# Tuning a minibinder against a Brevibacillus acyl carrier protein

The target was an acyl carrier protein from Brevibacillus.

Target sequence: MLMMENREGIKQSLLELIGDLIEQPLGEEAVDEPFAALGVDSLMSLQVAVHLEREFGVHFSEEEIAAVSKLSDLLALIDAKNE

Starting binder sequence: MSSERLREYYFLLLRKRDKIKEEFDRAVNSGDEDNEEEIRRLKKRYDRINRFLEKLFEELEELQ

Backbone model:
Amino acid sequence: MLMMENREGIKQSLLELIGDLIEQPLGEEAVDEPFAALGVDSLMSLQVAVHLEREFGVHFSEEEIAAVSKLSDLLALIDAKNE
Amino acid sequence: MSSERLREYYFLLLRKRDKIKEEFDRAVNSGDEDNEEEIRRLKKRYDRINRFLEKLFEELEELQ
């Protein structure tokens, strides 16, 4: 069951991963910040998708990746795929 | 991850890398000295994605 603890861990892992990619530590305030404002580009988005598919087995289509514009969008997409 | 999925990601990343290369070449060839920071940033992105592509390619070879 994907309860608050698992969801919180996923969020923290993504903040850490994205922060490493942009070389800037991210806190909770970044969850609703647009990726463009954080400096996250389409290459970084694809790197994140590869990581998530390896770790959680979640398949992302190119359209889904392109539609994600902020971390909260990505978290919602992950929630939907994990039901 | 299946080899088909890994191959799909590999080619998507190749296309994105090629676009970065085009942007880099354009910035360098413009002769505009104000582009120095952009050129550094593009090179850094290019080097990072190449490193990632190398790792993916090695994994693809192992799945062959």

Every structure and effect described here comes from a computational prediction, not from a measurement.

## The rim of the binder's second helix

Mutating the binder's Arg48 to Ala left predicted binding about the same, so the starting design remained the parent. The arginine had only grazed the target's Leu21, Met44 and Gln47, and alanine made no lasting contact. Elsewhere, binder Lys16 gained a hydrogen bond to target Ser42 and binder Phe52 met target His51, while binder Arg15 lost its salt bridge to target Glu62. In this parent, Arg48 seemed to contribute little.

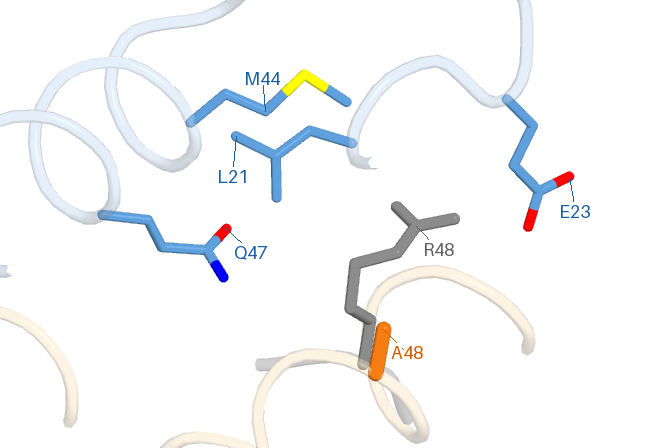
Binder Arg48 to Ala, with the old side chain in gray, the new one in orange, and the target's Leu21, Glu23, Met44 and Gln47 in blue. Throughout, dashed lines are the polar contacts of just the one model drawn; the text counts only contacts that most of the models share.

One turn away, Lys44 to His was neither favored nor disfavored by the calculation, and it was not kept. Both side chains merely brushed the target's Glu23. Lysine can pair with glutamate, but these two had formed no steady salt bridge, so there was probably little to lose.

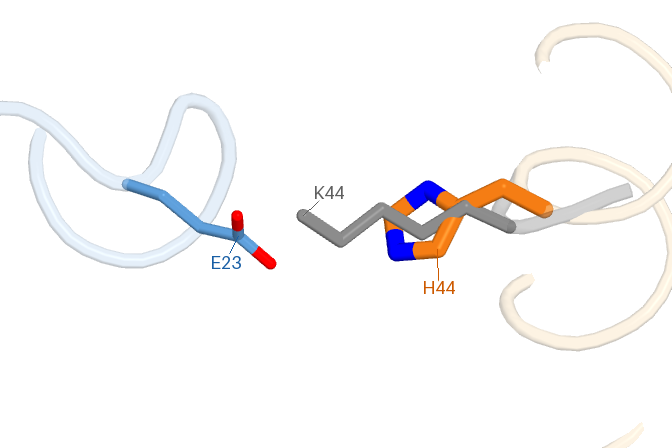
Binder Lys44 to His, beside the target's Glu23.

## Along the target's helix, from Leu43 to Arg54

Leu12 to Met, in the binder's first helix, was predicted to strengthen binding, and this variant became the parent. Methionine lay against the same target residues as leucine had, Leu46 and Glu62, while binder Lys16 picked up a hydrogen bond to target Ser42. That bond had also appeared with Ala48, to no net benefit. The flexible, unbranched methionine may simply have fitted the surface better, though the contacts do not settle this.

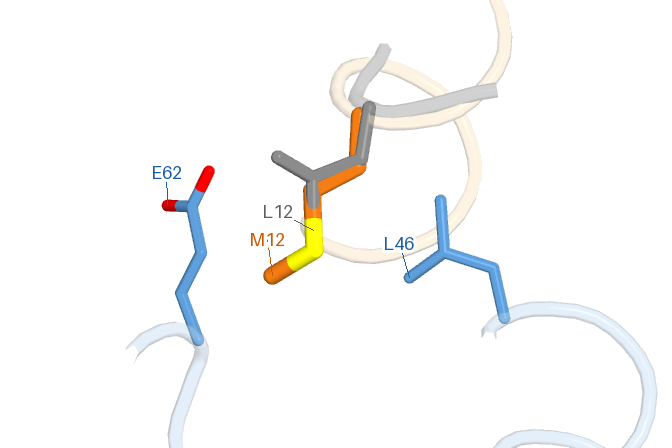
Binder Leu12 to Met, with the target's Leu46 and Glu62.

In the second helix, Ile49 to Thr made no appreciable difference to predicted binding, and isoleucine stayed. Either residue rested against the target's Leu43. Threonine is smaller and more polar, but it shares isoleucine's branching near the backbone and retains a methyl group, which was apparently enough here.

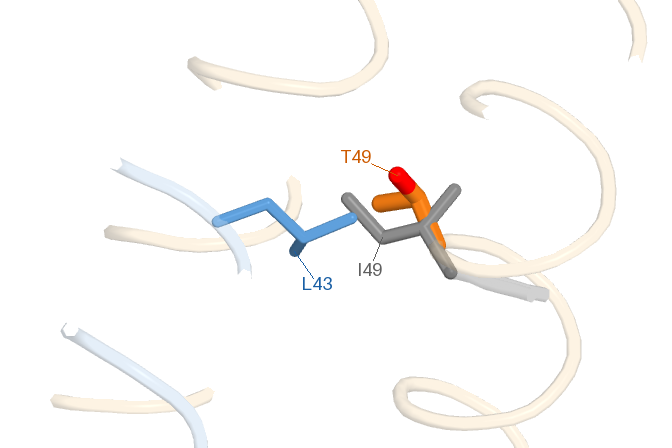
Binder Ile49 to Thr, next to the target's Leu43.

The Leu56 to Glu variant was expected to bind about as well as the parent and was set aside. Leucine, late in the second helix, had scarcely reached the target's Val50 and Arg54, whereas glutamate made a salt bridge and a backbone hydrogen bond with that arginine. Binder Leu6 and Tyr9 also gained contacts. However, binder Met1 came away from target Glu53 and Arg54, and binder Arg5 lost its hydrogen bond to the backbone of target Phe60. The gains and losses may have cancelled.

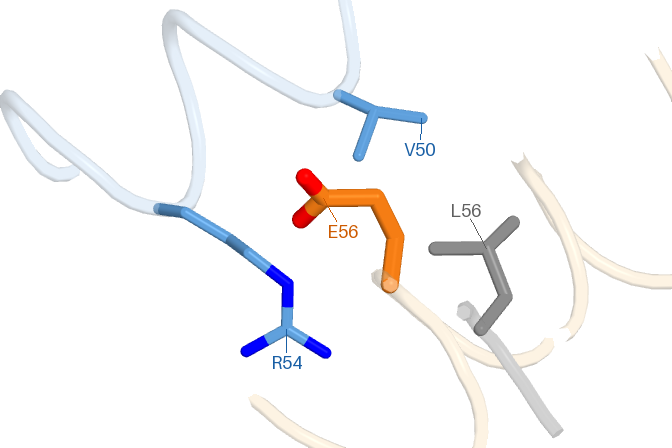
Binder Leu56 to Glu, with the target's Val50 and Arg54.

Leu6 to Asp, early in the first helix, gave a far poorer predicted binder and was dropped. Leucine had made only glancing contact with the target's Arg54, yet with aspartate the binder could not be placed reliably on the target. So small a contact does not explain the loss. Aspartate may have destabilized the helix, or brought a negative charge too near the target's Glu53.

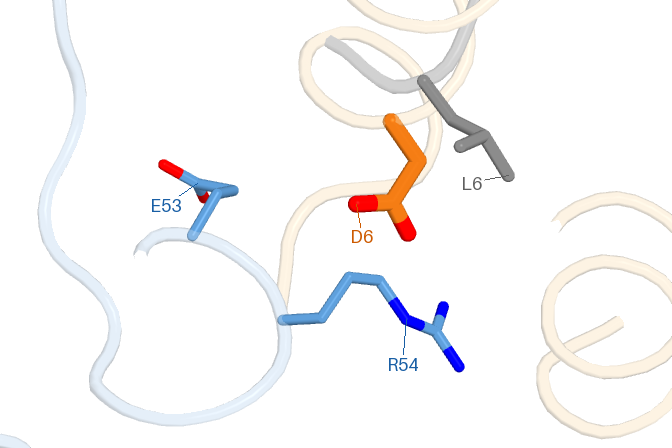
Binder Leu6 to Asp, near the target's Glu53 and Arg54.

## Around the target's Ser42, Leu43 and Leu46

Lys16 to Leu was predicted to strengthen binding greatly, and it joined Met12 in the parent. From the first helix, lysine had hydrogen-bonded to the target's Ser42 and leaned on both Ser42 and Leu46. Leucine gave up the hydrogen bond and settled against target Ser42 and Leu43, while binder Arg48 formed a new salt bridge with target Asp41. A likely reading is that this leucine-rich patch suited a nonpolar partner better than a charged one, which is costly to pull out of water.

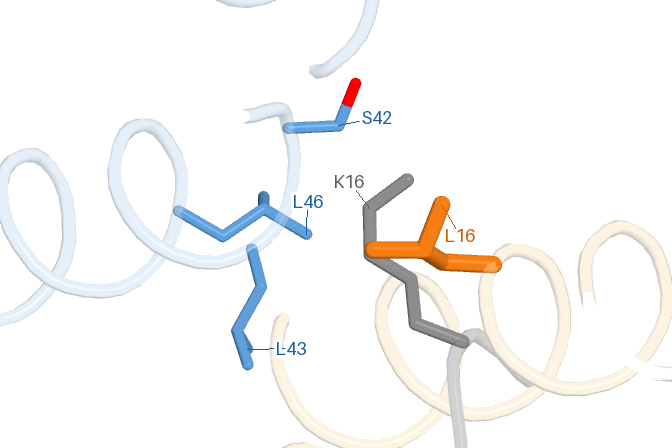
Binder Lys16 to Leu, among the target's Ser42, Leu43 and Leu46.

A turn earlier, Leu13 to Asn was strongly disfavored by the calculation and went no further. Leucine had sat against the target's Leu46, and the asparagine variant yielded no dependable model of the complex. An amide beside a greasy surface may have lacked hydrogen-bond partners, and asparagine is also a poor helix former.

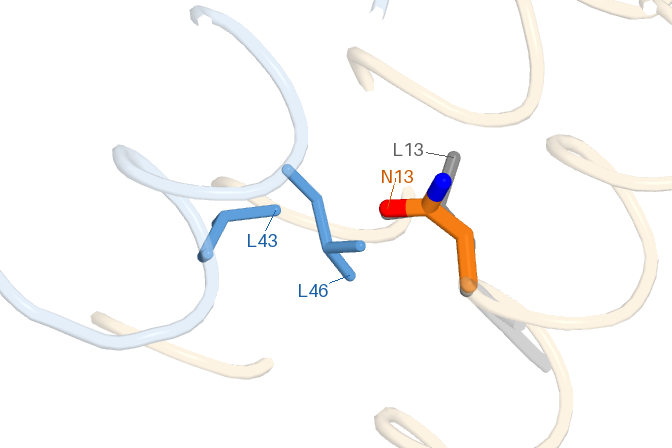
Binder Leu13 to Asn, with the target's Leu43 and Leu46.

Changing Arg45 to Leu in the second helix produced a better predicted binder, which became the new parent. The mutation traded a salt bridge with the target's Asp41 for nonpolar contact with its Leu43, and binder Leu16 now reached target Leu46 as well. Since binder Arg48 already paired with that aspartate, position 45 was plausibly more useful for extending the hydrophobic cluster.

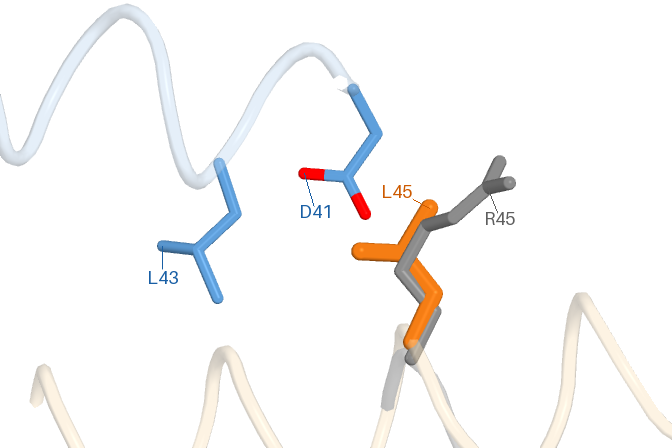
Binder Arg45 to Leu, beside the target's Asp41 and Leu43.

## The binder's N terminus and second helix

Met1 to Trp was predicted to weaken binding, so methionine was retained. Sitting in the loop at the start of the binder, methionine had touched the target's Glu53 and Arg54. Tryptophan kept both and added target Val50, so the contacts offer no clear reason for the decline. Touching more of the target did not in itself improve the prediction.

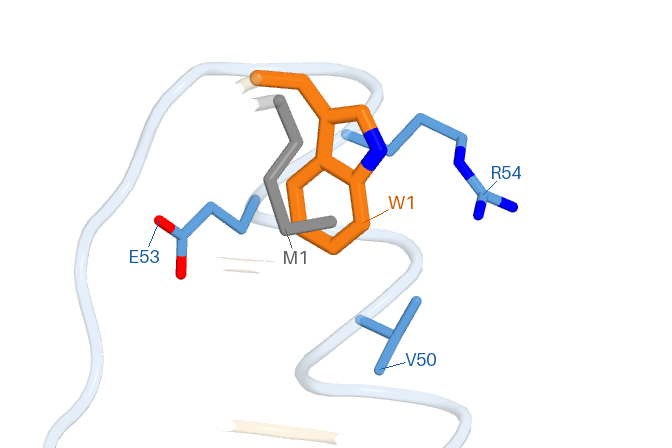
Binder Met1 to Trp, with the target's Val50, Glu53 and Arg54.

With Arg48 to Trp, the design was expected to be a much weaker binder, and the mutation was discarded. In this parent, arginine both paired with the target's Asp41 and lay along its Leu43, and tryptophan preserved only the latter contact. Alanine had been tolerated here earlier, but at that stage binder Arg45 supplied the salt bridge. Once position 45 was leucine, replacing Arg48 removed the aspartate's remaining charged partner, which probably mattered. The bulk of tryptophan may have added to the cost.

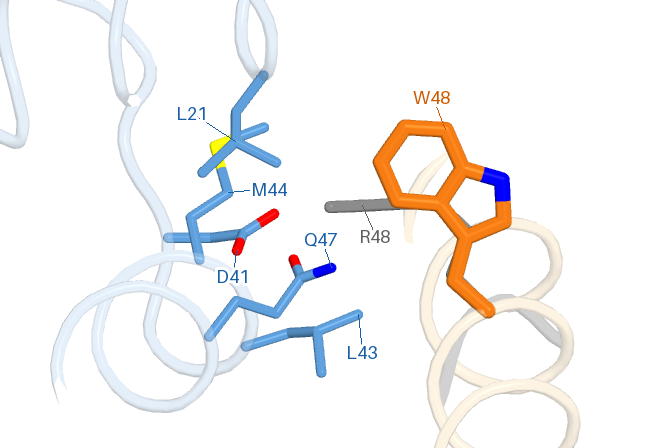
Binder Arg48 to Trp, among the target's Leu21, Asp41, Leu43, Met44 and Gln47.

Leu45 to Phe had little effect on predicted binding, and the parent kept its leucine. The ring maintained contact with the target's Leu43 and extended to its Asp41, but binder Leu16 lost touch with target Leu46. Either hydrophobic residue seemed to serve at position 45, with no reward for extra size.

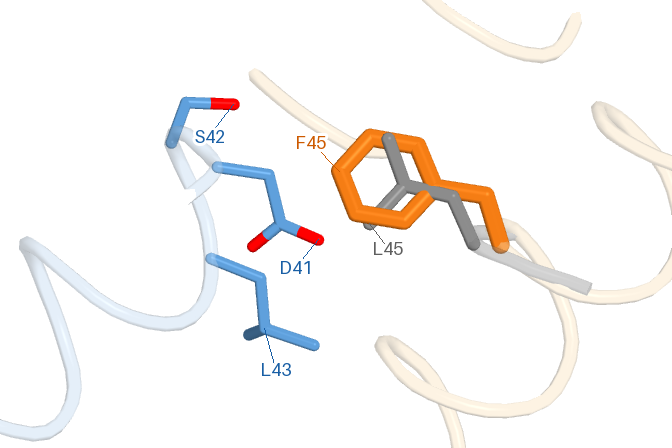
Binder Leu45 to Phe, with the target's Asp41, Ser42 and Leu43.

Near the end of the second helix, Glu59 to Tyr came out level with the parent in the calculation and was not adopted. Tyrosine lay against the target's Arg54 where glutamate had formed a salt bridge. The first helix adjusted too: binder Leu6 met target Glu53 and binder Glu8 engaged target His59, while binder Arg5 and Tyr9 lost hydrogen bonds. This end of the interface appeared to allow more than one arrangement.

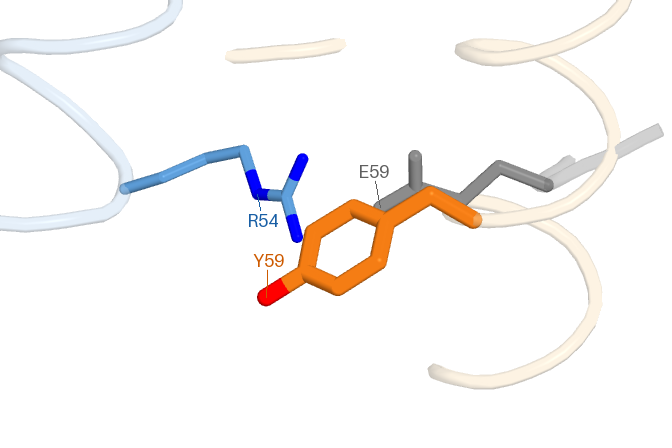
Binder Glu59 to Tyr, next to the target's Arg54.

## The binder's first helix and the target's polar patch

Predicted binding hardly moved when Glu8 was changed to Met, and the parent stood. Glutamate had no persistent target contact, and methionine only skimmed the target's Phe60. Binder Tyr9 and Met12 both reached target Ile65, but binder Arg5 lost its hydrogen bond to target His59 and binder Leu16 slipped off target Leu46. Position 8 was probably too peripheral for a hydrophobic side chain to pay off.

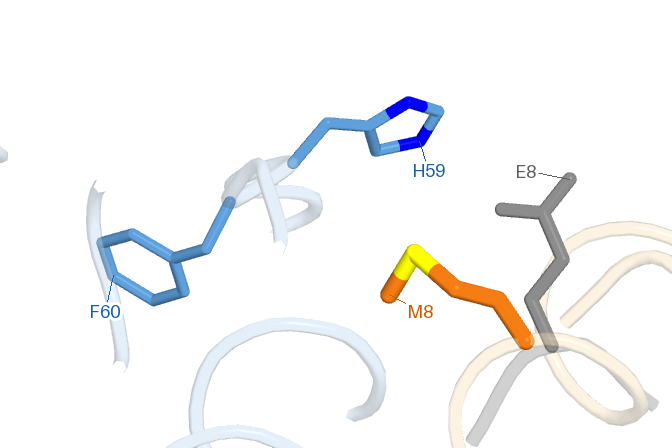
Binder Glu8 to Met, near the target's His59 and Phe60.

Leu13 to Ser was about as good a predicted binder as the parent, and it was not carried forward. Serine kept only a trace of leucine's contact with the target's Leu46. That argues against lost packing, or polarity alone, as the cause of the large penalty with asparagine. Perhaps a small hydroxyl fitted where an amide did not. The parent had also gained Leu45 in the meantime, which may have made it more forgiving.

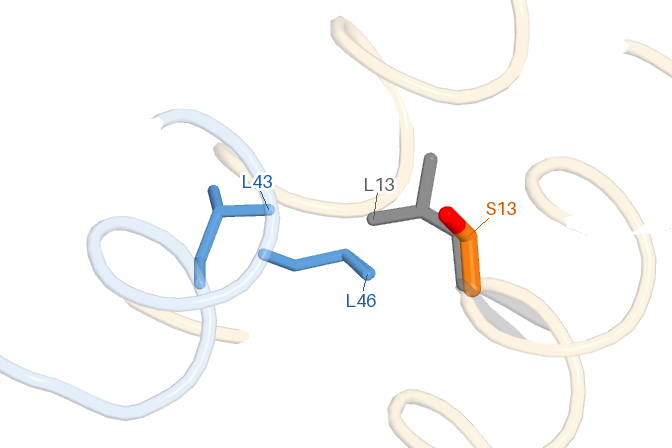
Binder Leu13 to Ser, with the target's Leu43 and Leu46.

The calculation was indifferent to Arg5 to Ser, so arginine remained. It had been well connected, with a salt bridge to the target's Glu53 and hydrogen bonds to its His59 and the backbone of its Phe60. Serine still hydrogen-bonded to target Glu53 and His59. Meanwhile, binder Glu8 and Tyr9 engaged that histidine and binder Met1 reached target Val50, so the neighbors may have made up the difference.

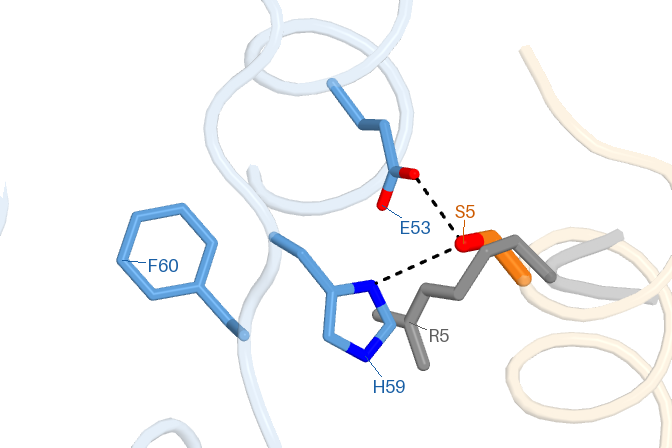
Binder Arg5 to Ser, with the target's Glu53, His59 and Phe60.

Back on the second helix, Glu59 to Gln left expected binding essentially unchanged and was not kept. The salt bridge with the target's Arg54 became a hydrogen bond from the neutral amide. Together with the tyrosine variant, this suggested that position 59 did not need a negative charge.

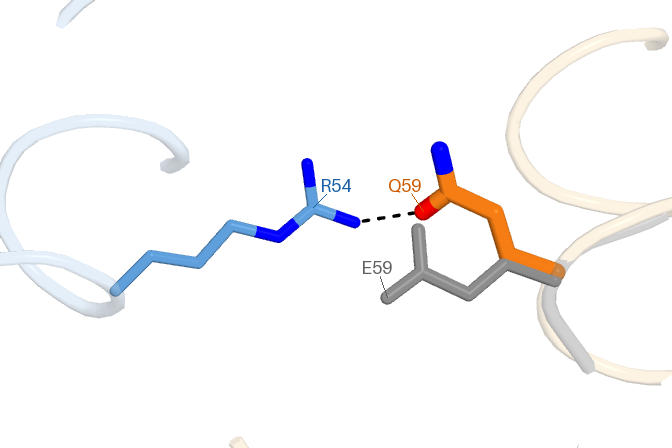
Binder Glu59 to Gln, beside the target's Arg54.

Tyr9 to Glu was predicted to weaken binding severely, and it was rejected. From the first helix, tyrosine had covered the target's Ala49, Val50 and Glu53 and hydrogen-bonded to the last of these. With glutamate, no trustworthy bound arrangement emerged. The mutation removed a broad ring and probably set one negative charge against another. Because the hydrogen bond had vanished without penalty in the Tyr59 variant, lost packing or repulsion seems the likelier cause.

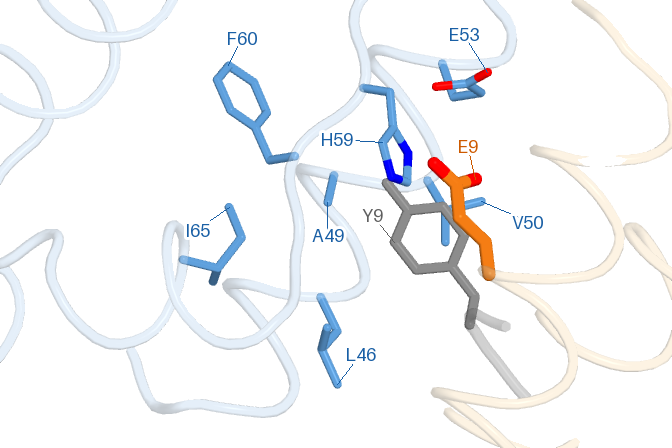
Binder Tyr9 to Glu, with target residues including Ala49, Val50 and Glu53.

## What the target wants from a binder

The best design combined Leu12 to Met, Lys16 to Leu and Arg45 to Leu. It was a far better predicted binder than the starting design, and its interface was modelled with confidence.

Final binder sequence: MSSERLREYYFMLLRLRDKIKEEFDRAVNSGDEDNEEEIRRLKKLYDRINRFLEKLFEELEELQ

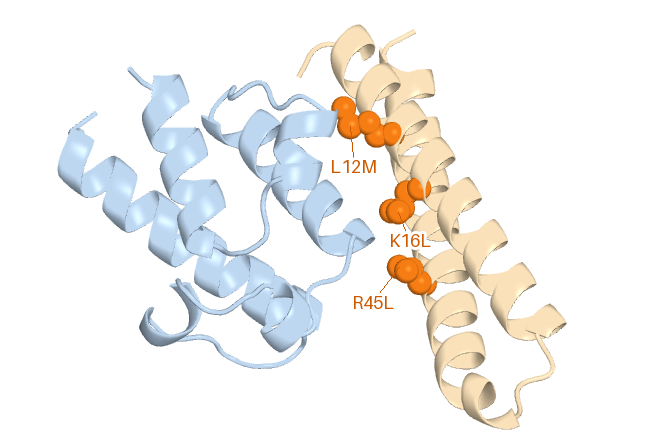
The final complex, with the target in pale blue, the binder in pale orange, and the changed side chains Met12, Leu16 and Leu45 as orange spheres.

Above all, the predictions favor a hydrophobic cover over the target's Leu43 and Leu46. In the final model, binder Leu16, Leu45, Ile49 and Phe52 gathered around the former, and binder Met12, Leu13 and Leu16 met the latter. The preferred choices are methionine over leucine at binder position 12, leucine over lysine at 16, and leucine or phenylalanine over arginine at 45.

Beside that patch, they favor keeping a positive partner for the target's Asp41, here binder Arg48. Farther along, they favor keeping binder Tyr9 across the target's Ala49, Val50 and Glu53. The salt bridges at that end look more negotiable, since neutral polar residues were tolerated at binder positions 5 and 59.

The binder changes they disfavor are aspartate at position 6, glutamate at 9, asparagine at 13, and tryptophan at 1 or 48. Added bulk or an extra salt bridge at the rim brought no predicted gain. The gains came from fitting nonpolar side chains to the target's leucine patch while its neighboring aspartate stayed paired.